# Antibody Fv variants against a NifU C-terminal domain protein

The target is the NIF system FeS cluster assembly NifU C-terminal domain-containing protein.

Target sequence: MTSEELKEKVLNALDEIRPFLQSDGGDISLLSIEDDKLVKVQLQGACVGCSVNQMTLKSGVEMTIKKHAPQIEKVINIEA

Starting Fv, with heavy (HC) and light (LC) chains each numbered sequentially: VH: QITLKESGPTLVKPTQTLTLTCTFSGFSLSTQAIHVSWIRQPPGKALEWLASIYIRGVKEYNPSLKSRLTVTKDTSKNQVVLTMTNMDPVDTATYYCARGELLPLDYWGQGTLVTVSS VL: DIQMTQSPSSLSTSVGDRVTITCRASQDINRFFAWYQQKPGKAPKLLIYDATSLQSGVASRFSGSGSGTDFTFTISSLQPEDVATYFCQQYFLYPETFGQGTKLEIK

Folding the sequences together gives this model.
């Protein structure tokens, strides 16, 4: 898989997740994909830091990305 | 008001290529969360996922069939097209297209039975 | 591939009875799991998504529970219109896979 194909699959995963975040006034963006294994994202908007949403987002975001891009080993959120 | 409908041949000979079109209304592939999937069901057997296509053009294929499958979209016509090469009698099934907005598949077409025989 | 094993394969019971159908995944799929109803000659209808969430327009007698590998579908009081085949699905990993189905009939 090329790096561009990998990026498109990761962006697709974020598209699937975004409506869940937007229902709570949030959003998510891709910052980088490093070494084809580490995805850095940034959570945005009103639901940044919600404890219940944070647990669901971490598990759901990482699992959705790994469903589309199984070579990804870790997903982290970068605070602004 | 959301509908999907499968169209294409109902009888195909072994080795031929099957082309099925999913025409849908009440939504478009211009919204981010939506994808269209193809699923088949041999008579009396389990459903089998074949392929999915997303707004971004990302395509996912069942790995056991990937070499035989192509999925494409035409967003201006609200259509998704499945092509399956080298058809065999074991491919006889009802073929469905279905929509997923926020996983899983919430709207399905009625299906079209495709018979593969000499 | 993740295999989904349903039990029982068929079930015959009476109107008003509680119905329980189970589905086991061959690995942990978290809650990326759905239940469908399929009547003869018709496409599947989504009943339950995310293992426990009732789809809009679905009767409240239908419910789902479980996470990980073991999932349960319940009809609290069987109605005549519930005669159908019920399928489970995992959407945790590609290929997405379905259980073989449980045929539900009324005695």
């Amino acid at each position: 898989m090329t790096s561009e194909e990998l990026k498109e699959k990761v962006l697709n995963a974020l598209d699937e997740i975004r409506p869940f975040l937007q229902s709570d006034g949030g959003d998510i963006s891709l910052l980088s994909i490093e070494d084809d294994k580490l995805v850095k994202v940034q959570l945005q908007g009103a639901c940044v830091g919600c404890s219940v949403n944070q647990m669901t987002l971490k598990s759901g975001v990482e699992m959705t990305i790994k469903k589309h891009a199984p070579q990804i080993e870790k997903v982290i959120n970068i605070e602004a | 008001q959301i509908t999907l409908k499968e169209s294409g041949p109902t009888l195909v000979k072994p080795t031929q290529t099957l082309t099925l079109t999913c025409t849908f209304s009440g939504f478009s592939l211009s919204t981010q969360a939506i994808h269209v999937s193809w699923i088949r069901q041999p008579p009396g057997k389990a459903l089998e996922w074949l392929a999915s296509i997303y707004i971004r053009g990302v395509k996912e294929y069942n790995p056991s069939l990937k070499s035989r499958l192509t999925v494409t979209k035409d967003t201006s016509k609200n259509q998704v097209v499945l092509t399956m090469t080298n058809m065999d009698p074991v491919d006889t099934a009802t073929y469905y297209c279905a929509r997923g907005e926020l996983l899983p598949l919430d709207y399905w077409g009625q299906g079209t039975l495709v018979t593969v025989s000499s | 591939d993740i295999q989904m094993t349903q039990s029982p394969s068929s079930l015959s019971t009476s109107v008003g009875d509680r119905v329980t159908i189970t589905c086991r995944a061959s690995q942990d799929i978290n809650r990326f799991f759905a239940w469908y109803q399929q009547k003869p000659g018709k496409a599947p209808k989504l009943l339950i998504y995310d293992a426990t969430s009732l789809q809009s327009g679905v009767a409240s007698r239908f419910s789902g529970s479980g996470s990980g590998t073991d999932f349960t579908f319940t009809i609290s009081s069987l109605q005549p219109e519930d005669v159908a085949t019920y399928f489970c699905q995992q959407y945790f990993l590609y290929p997405e896979t379905f259980g073989q189905g449980t045929k539900l009939e009324i005695k």

All complexes described here are computed models, so every binding outcome is a prediction rather than a measurement.

## 1. HC V58S

HC V58S, in CDR-H2, underperforms the starting design in silico by a wide margin. The valine rests against target E8, K9 and N12, and its methyl groups probably cover the carbon stems of these polar residues in a way that the smaller serine cannot. The variant yields no reliable model of the complex, and the starting design remains the incumbent.

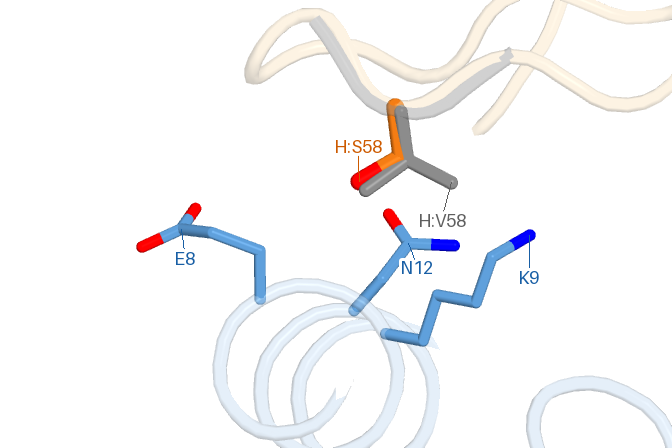
HC V58S overlaid on the earlier pose, with the old side chain in gray, the new one in orange and target E8, K9 and N12 in blue. The close-ups each come from a single predicted structure, whose polar contacts are dashed; only those that persist from model to model count as bonds in the text.

## 2. HC R56N

With HC R56N, also in CDR-H2, the design badly underperforms the incumbent in silico. Arginine forms salt bridges with target E8 and D15 while lying along L11, N12 and D15. Asparagine has neither the charge nor the reach, which may be why the variant cannot be placed with confidence.

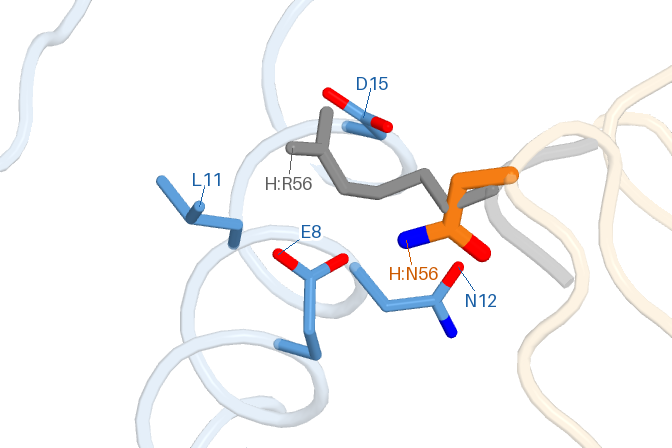
HC R56N overlaid on the earlier pose, beside target E8, L11, N12 and D15.

## 3. HC A33Y, HC Y54Q and LC L93E

Combining HC A33Y, HC Y54Q and LC L93E gives a variant that greatly underperforms in silico. In the incumbent, HC Y54 of CDR-H2 sits against target N12, E16 and H68 and hydrogen-bonds to E16. HC A33 in CDR-H1 only grazes target D15, as LC L93 in CDR-L3 does target K67. Losing the ring at HC 54 or crowding HC 33 could each hurt, but with simultaneous mutations and no dependable pose, the cause stays open.

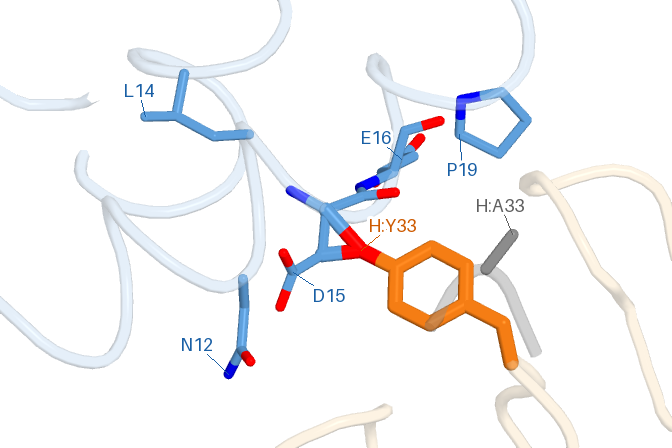
HC A33Y with target N12, L14, D15, E16 and P19.

## 4. LC F32L

LC F32L, in CDR-L1, roughly matches the incumbent in silico and is not kept. Phenylalanine just brushes target M63, and leucine makes no lasting contact. The ring appears to contribute little in this design.

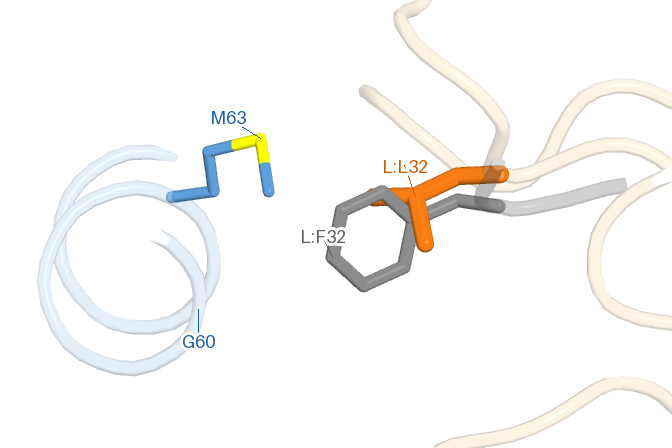
LC F32L near target G60 and M63.

## 5. LC Y94R

The CDR-L3 mutation LC Y94R underperforms severely in silico. Tyrosine lies against target K67 and H68, whereas the arginine variant has no trustworthy pose. A likely reason is that it removes a flat packing surface and puts a positive charge beside a lysine.

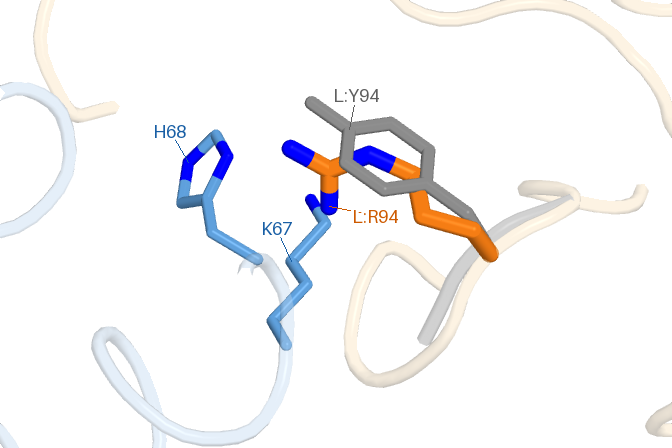
LC Y94R overlaid on the earlier pose, with target K67 and H68.

## 6. HC Y54S

In silico, HC Y54S underperforms the incumbent by a long way. Serine keeps a hydroxyl but is probably too short to span target N12, E16 and H68 or to reach the tyrosine's hydrogen-bond partner, E16. No convincing complex emerges for the variant.

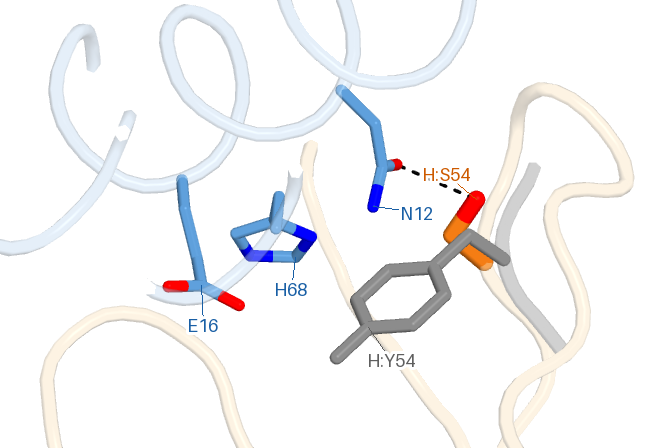
HC Y54S with target N12, E16 and H68.

## 7. LC Y94F

LC Y94F outperforms the starting design in silico and becomes the incumbent. Phenylalanine keeps the packing against target K67 and H68, while elsewhere HC V58 loses touch with target K9. These contacts do not explain the gain. One possibility is that the tyrosine hydroxyl gave up water at the interface without finding a partner in return.

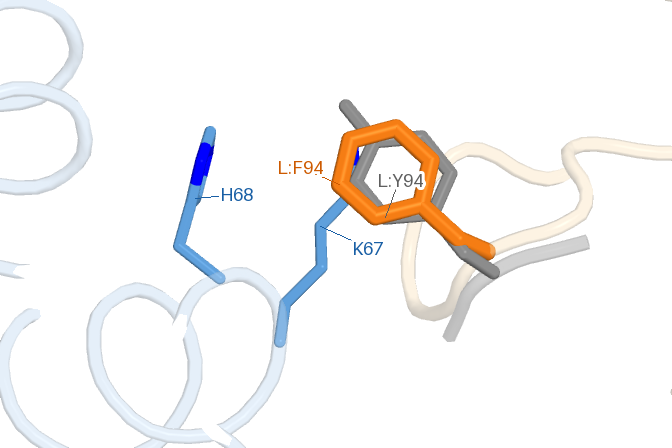
LC Y94F beside target K67 and H68.

## 8. HC I34V, HC L102F and LC Y91F

Together, HC I34V, HC L102F and LC Y91F underperform the new incumbent in silico. In CDR-H1, HC 34 loses its faint contact with target D15 and E16. In CDR-H3, HC 102 shifts from target P19 to E16, F20 and T64, and elsewhere HC H35 gains a hydrogen bond to target E16. LC 91, in CDR-L3, keeps its backbone hydrogen bond to target K67. The contacts offer no clear reason for the decline, a reminder that adding them need not improve a design.

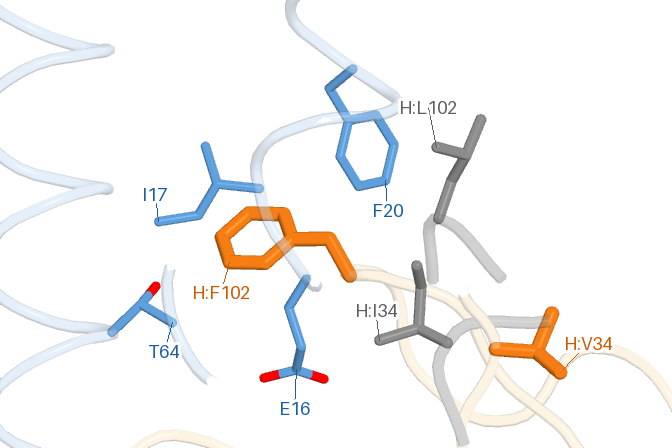
HC L102F and HC I34V with target E16, I17, F20 and T64, the old binder overlaid on the new pose.

## 9. HC A33G

HC A33G performs about as well as the incumbent in silico and is not adopted. Alanine has no persistent target contact here, while glycine lightly meets target D15, E16 and P19. The neighboring HC Q32 now settles against target D15 and R18 and hydrogen-bonds to R18. Removing the methyl group may let CDR-H1 approach more closely, though without a net predicted benefit.

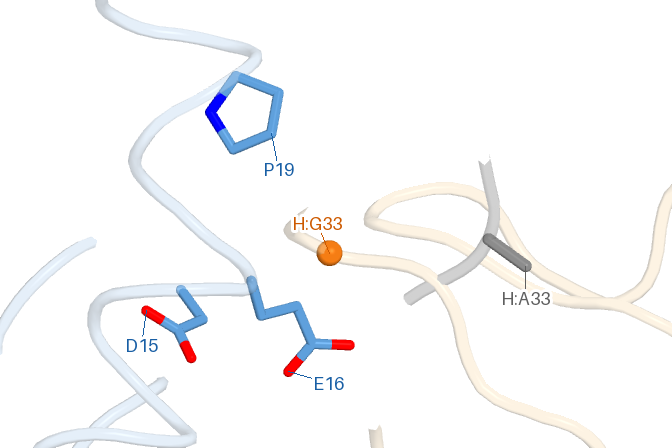
HC A33G with target D15, E16 and P19, the old binder overlaid on the new pose.

## 10. HC Y54S

Made this time in the design carrying LC F94, HC Y54S underperforms heavily in silico. The incumbent's tyrosine covers target N12 and H68, and the serine variant again lacks a reliable pose. Since the tyrosine has no hydrogen bond to target E16 in this background, its value seems to lie mainly in the ring.

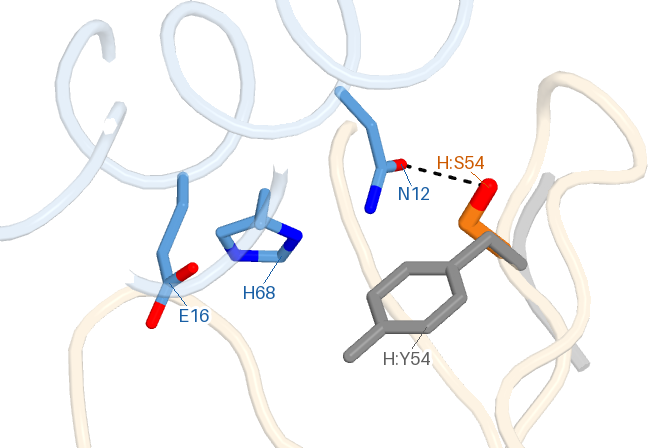
HC Y54S alongside target N12, E16 and H68.

## 11. LC L93A

LC L93A comes out about level in silico, so the incumbent stands. Leucine and alanine both merely skim target K67. Although it adjoins the sensitive LC 94, this side chain apparently does little at the interface.

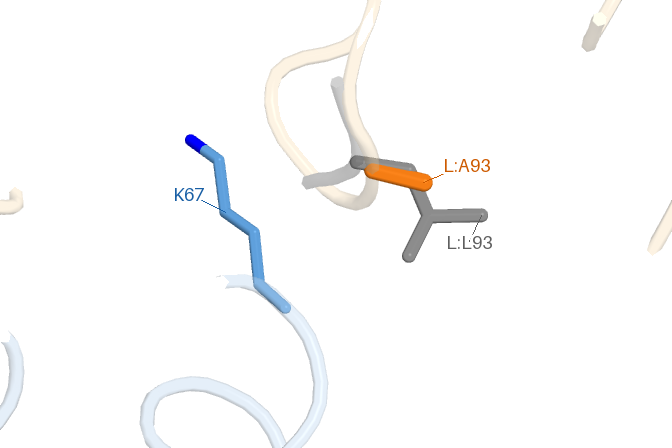
LC L93A near target K67.

## 12. HC A33G, HC E101D and LC Y91N

The variant with HC A33G, HC E101D and LC Y91N outperforms the incumbent in silico, and all three mutations carry forward. HC G33 makes a backbone-to-backbone hydrogen bond with target D15, where alanine had no stable contact. HC D101 in CDR-H3 lightly touches target E16 and F20, which glutamate did not engage, and LC N91 preserves the backbone bond to target K67. HC Q32 gains packing against target D15, R18 and P19, while HC L102 leaves P19.

Glycine plausibly lets the backbones meet. Yet it was neutral alone in variant 9, so the gain seems to require at least one of the other mutations.

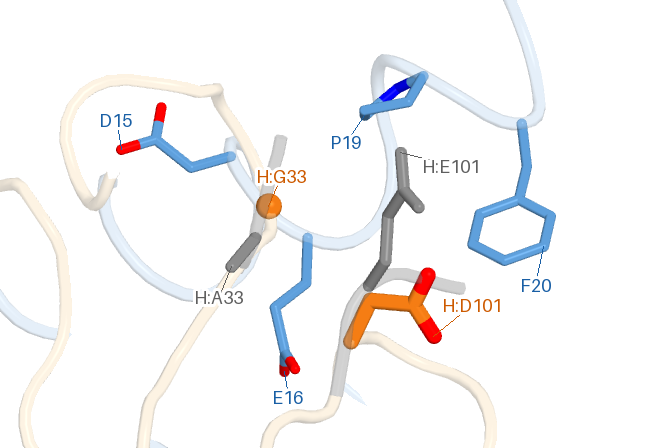
HC A33G and HC E101D with target D15, E16, P19 and F20, the old binder overlaid on the new pose.

## 13. HC V58T, HC L103M and LC F92A

HC V58T, HC L103M and LC F92A jointly underperform in silico. Threonine only grazes target E8 and N12, where valine was well seated. In CDR-L3, alanine trades the ring's packing on target M63 for glancing contact with M63 and K67. Methionine in CDR-H3 meets target F20 as leucine did. LC F32 picks up target G60, but HC G33 loses its backbone bond to target D15. Looser packing may explain the result, though no single mutation can be blamed.

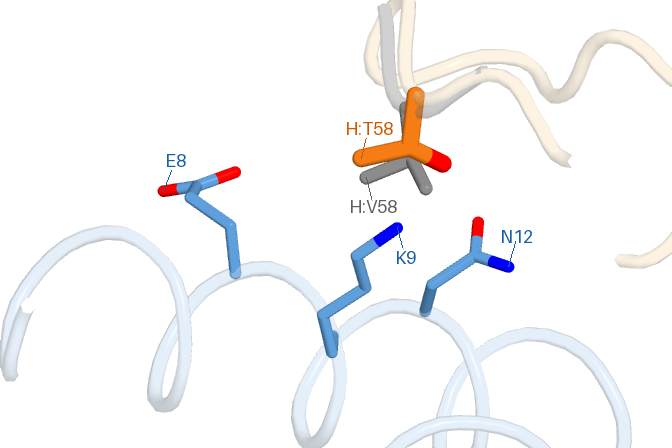
HC V58T with target E8, K9 and N12.

## 14. HC P104A

HC P104A, in CDR-H3, outperforms the incumbent in silico by a wide margin and replaces it. Neither residue holds a contact with the target, so direct interactions cannot account for this. Proline restricts the backbone and lacks an amide hydrogen, and alanine may allow the loop to present HC L102 and HC L103 more favorably.

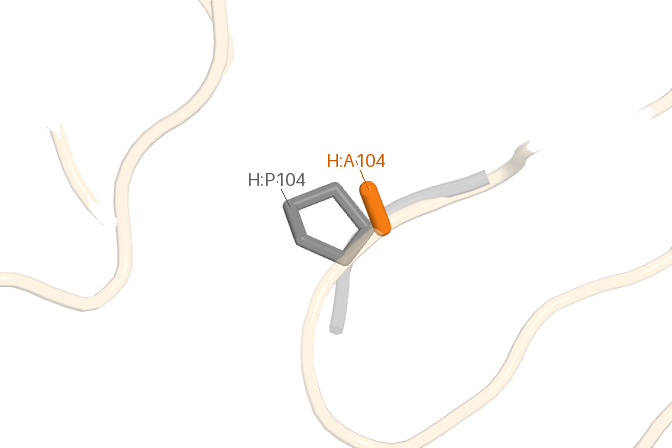
HC P104A, with no target residue near enough to be drawn.

## 15. LC F94I

With LC F94I, the design is on a par with the incumbent in silico, and phenylalanine stays. Isoleucine retains target K67 but gives up H68. HC E60 now touches and hydrogen-bonds to that histidine, HC V58 regains target K9, and HC L102 loses a backbone hydrogen bond to target E16. These shifts may offset one another, and they suggest that a nonpolar side chain at LC 94 need not be aromatic.

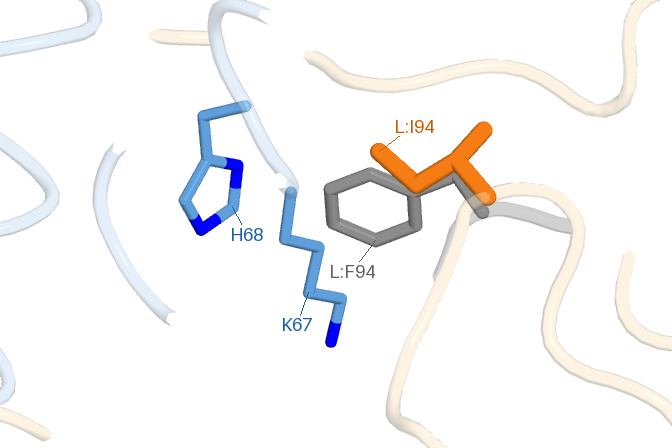
LC F94I beside target K67 and H68.

## 16. HC R56H, HC L102F and LC L93R

A variant carrying HC R56H, HC L102F and LC L93R underperforms sharply in silico. Histidine loses arginine's salt bridges to target E8 and D15 and its packing against L11 and N12, leaving only a faint touch on D15. HC F102 keeps the backbone bond to target E16 and the packing against E16 and F20, but loses T64. LC 93 still just skims target K67. The lost salt bridges are the likeliest cause, in line with variant 2, although the histidine is not tested alone.

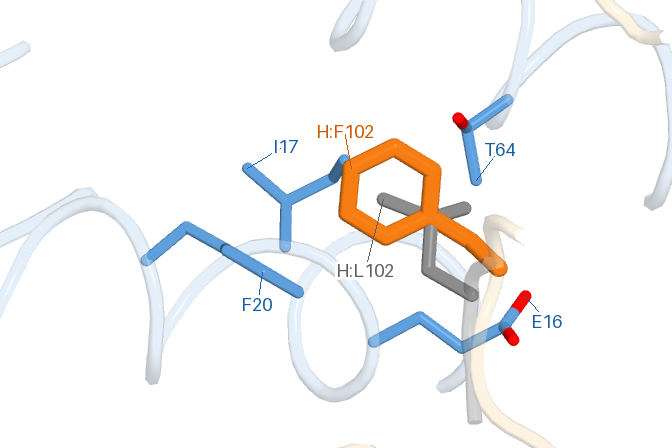
HC L102F with target E16, I17, F20 and T64.

## 17. HC Y54F, LC F94P and LC E96N

When HC Y54F, LC F94P and LC E96N are combined, the design greatly underperforms in silico. HC F54 still covers target N12, E16 and H68. In CDR-L3, proline keeps target K67 but not H68, and asparagine forfeits the salt bridge to K67. HC E60 exchanges its salt bridge with target K9 for a hydrogen bond to H68, HC Q32 leaves target P19, and HC L102 loses its backbone bond to target E16. Lost charge pairing and a proline-constrained loop are both plausible causes that this variant cannot separate.

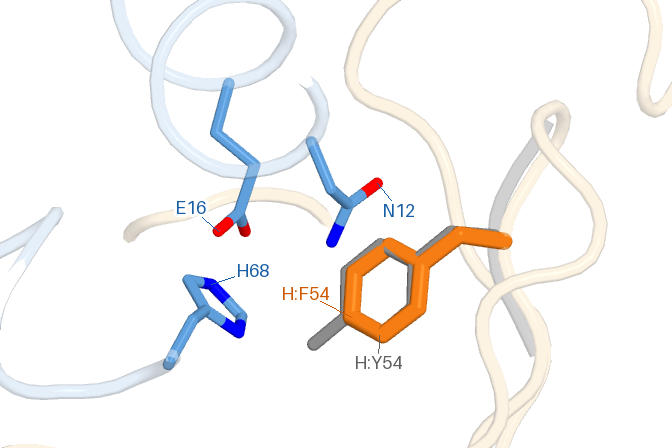
HC Y54F with target N12, E16 and H68.

## 18. HC R56I

HC R56I underperforms the incumbent in silico. Isoleucine still rests on target N12 but loses L11 and the salt bridges to E8 and D15. HC G33 gains a backbone hydrogen bond to target D15 as HC Q32 loses its packing there. The penalty is milder than asparagine's in variant 2, perhaps because some packing survives, although the backgrounds differ.

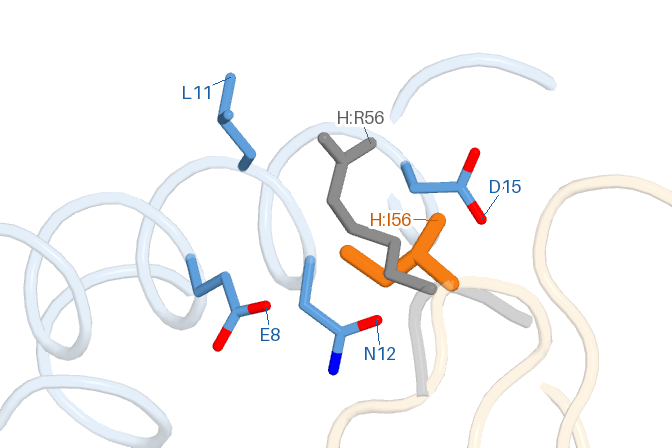
HC R56I with target E8, L11, N12 and D15.

## The final design and what the target wants

The best design is variant 14, which far outperforms the start in silico. It carries HC A33G, HC E101D, HC P104A, LC Y91N and LC Y94F.

Final Fv: VH: QITLKESGPTLVKPTQTLTLTCTFSGFSLSTQGIHVSWIRQPPGKALEWLASIYIRGVKEYNPSLKSRLTVTKDTSKNQVVLTMTNMDPVDTATYYCARGDLLALDYWGQGTLVTVSS VL: DIQMTQSPSSLSTSVGDRVTITCRASQDINRFFAWYQQKPGKAPKLLIYDATSLQSGVASRFSGSGSGTDFTFTISSLQPEDVATYFCQQNFLFPETFGQGTKLEIK

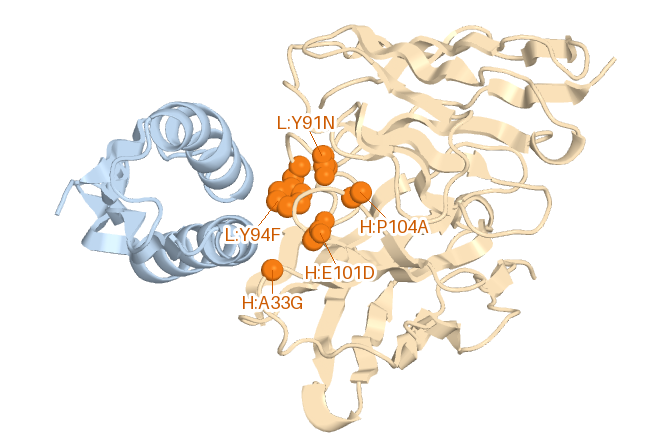
The whole final complex, with the target in pale blue, the binder in pale orange and side chains that differ from the start as orange spheres.

Against this helical site, the predictions favor a CDR-H2 that combines charge pairing with packing. HC 56 calls for a long, positive arginine reaching target E8 and D15, HC 54 for an aromatic ring across target N12, E16 and H68, and HC 58 for a nonpolar valine against target E8 and N12. At target K67, they favor phenylalanine or isoleucine at LC 94.

The best model also pairs LC E96 with target K67 and HC E60 with target K9. It covers target F20 with HC L102 and HC L103, and target M63 with LC F92 and CDR-L1. These acidic and hydrophobic matches are chemically sensible, but the evidence for them is less direct.

Loop shape appears to matter too. Alanine is strongly favored over proline at HC 104, while HC G33, HC D101 and LC N91 are favored as a set, with HC Q32 lying against target D15, R18 and P19. LC 32 and LC 93 tolerate the smaller nonpolar residues tried. The predictions argue against removing the charge at HC 56, putting small polar residues at HC 54 or HC 58, and placing a positive side chain at LC 94.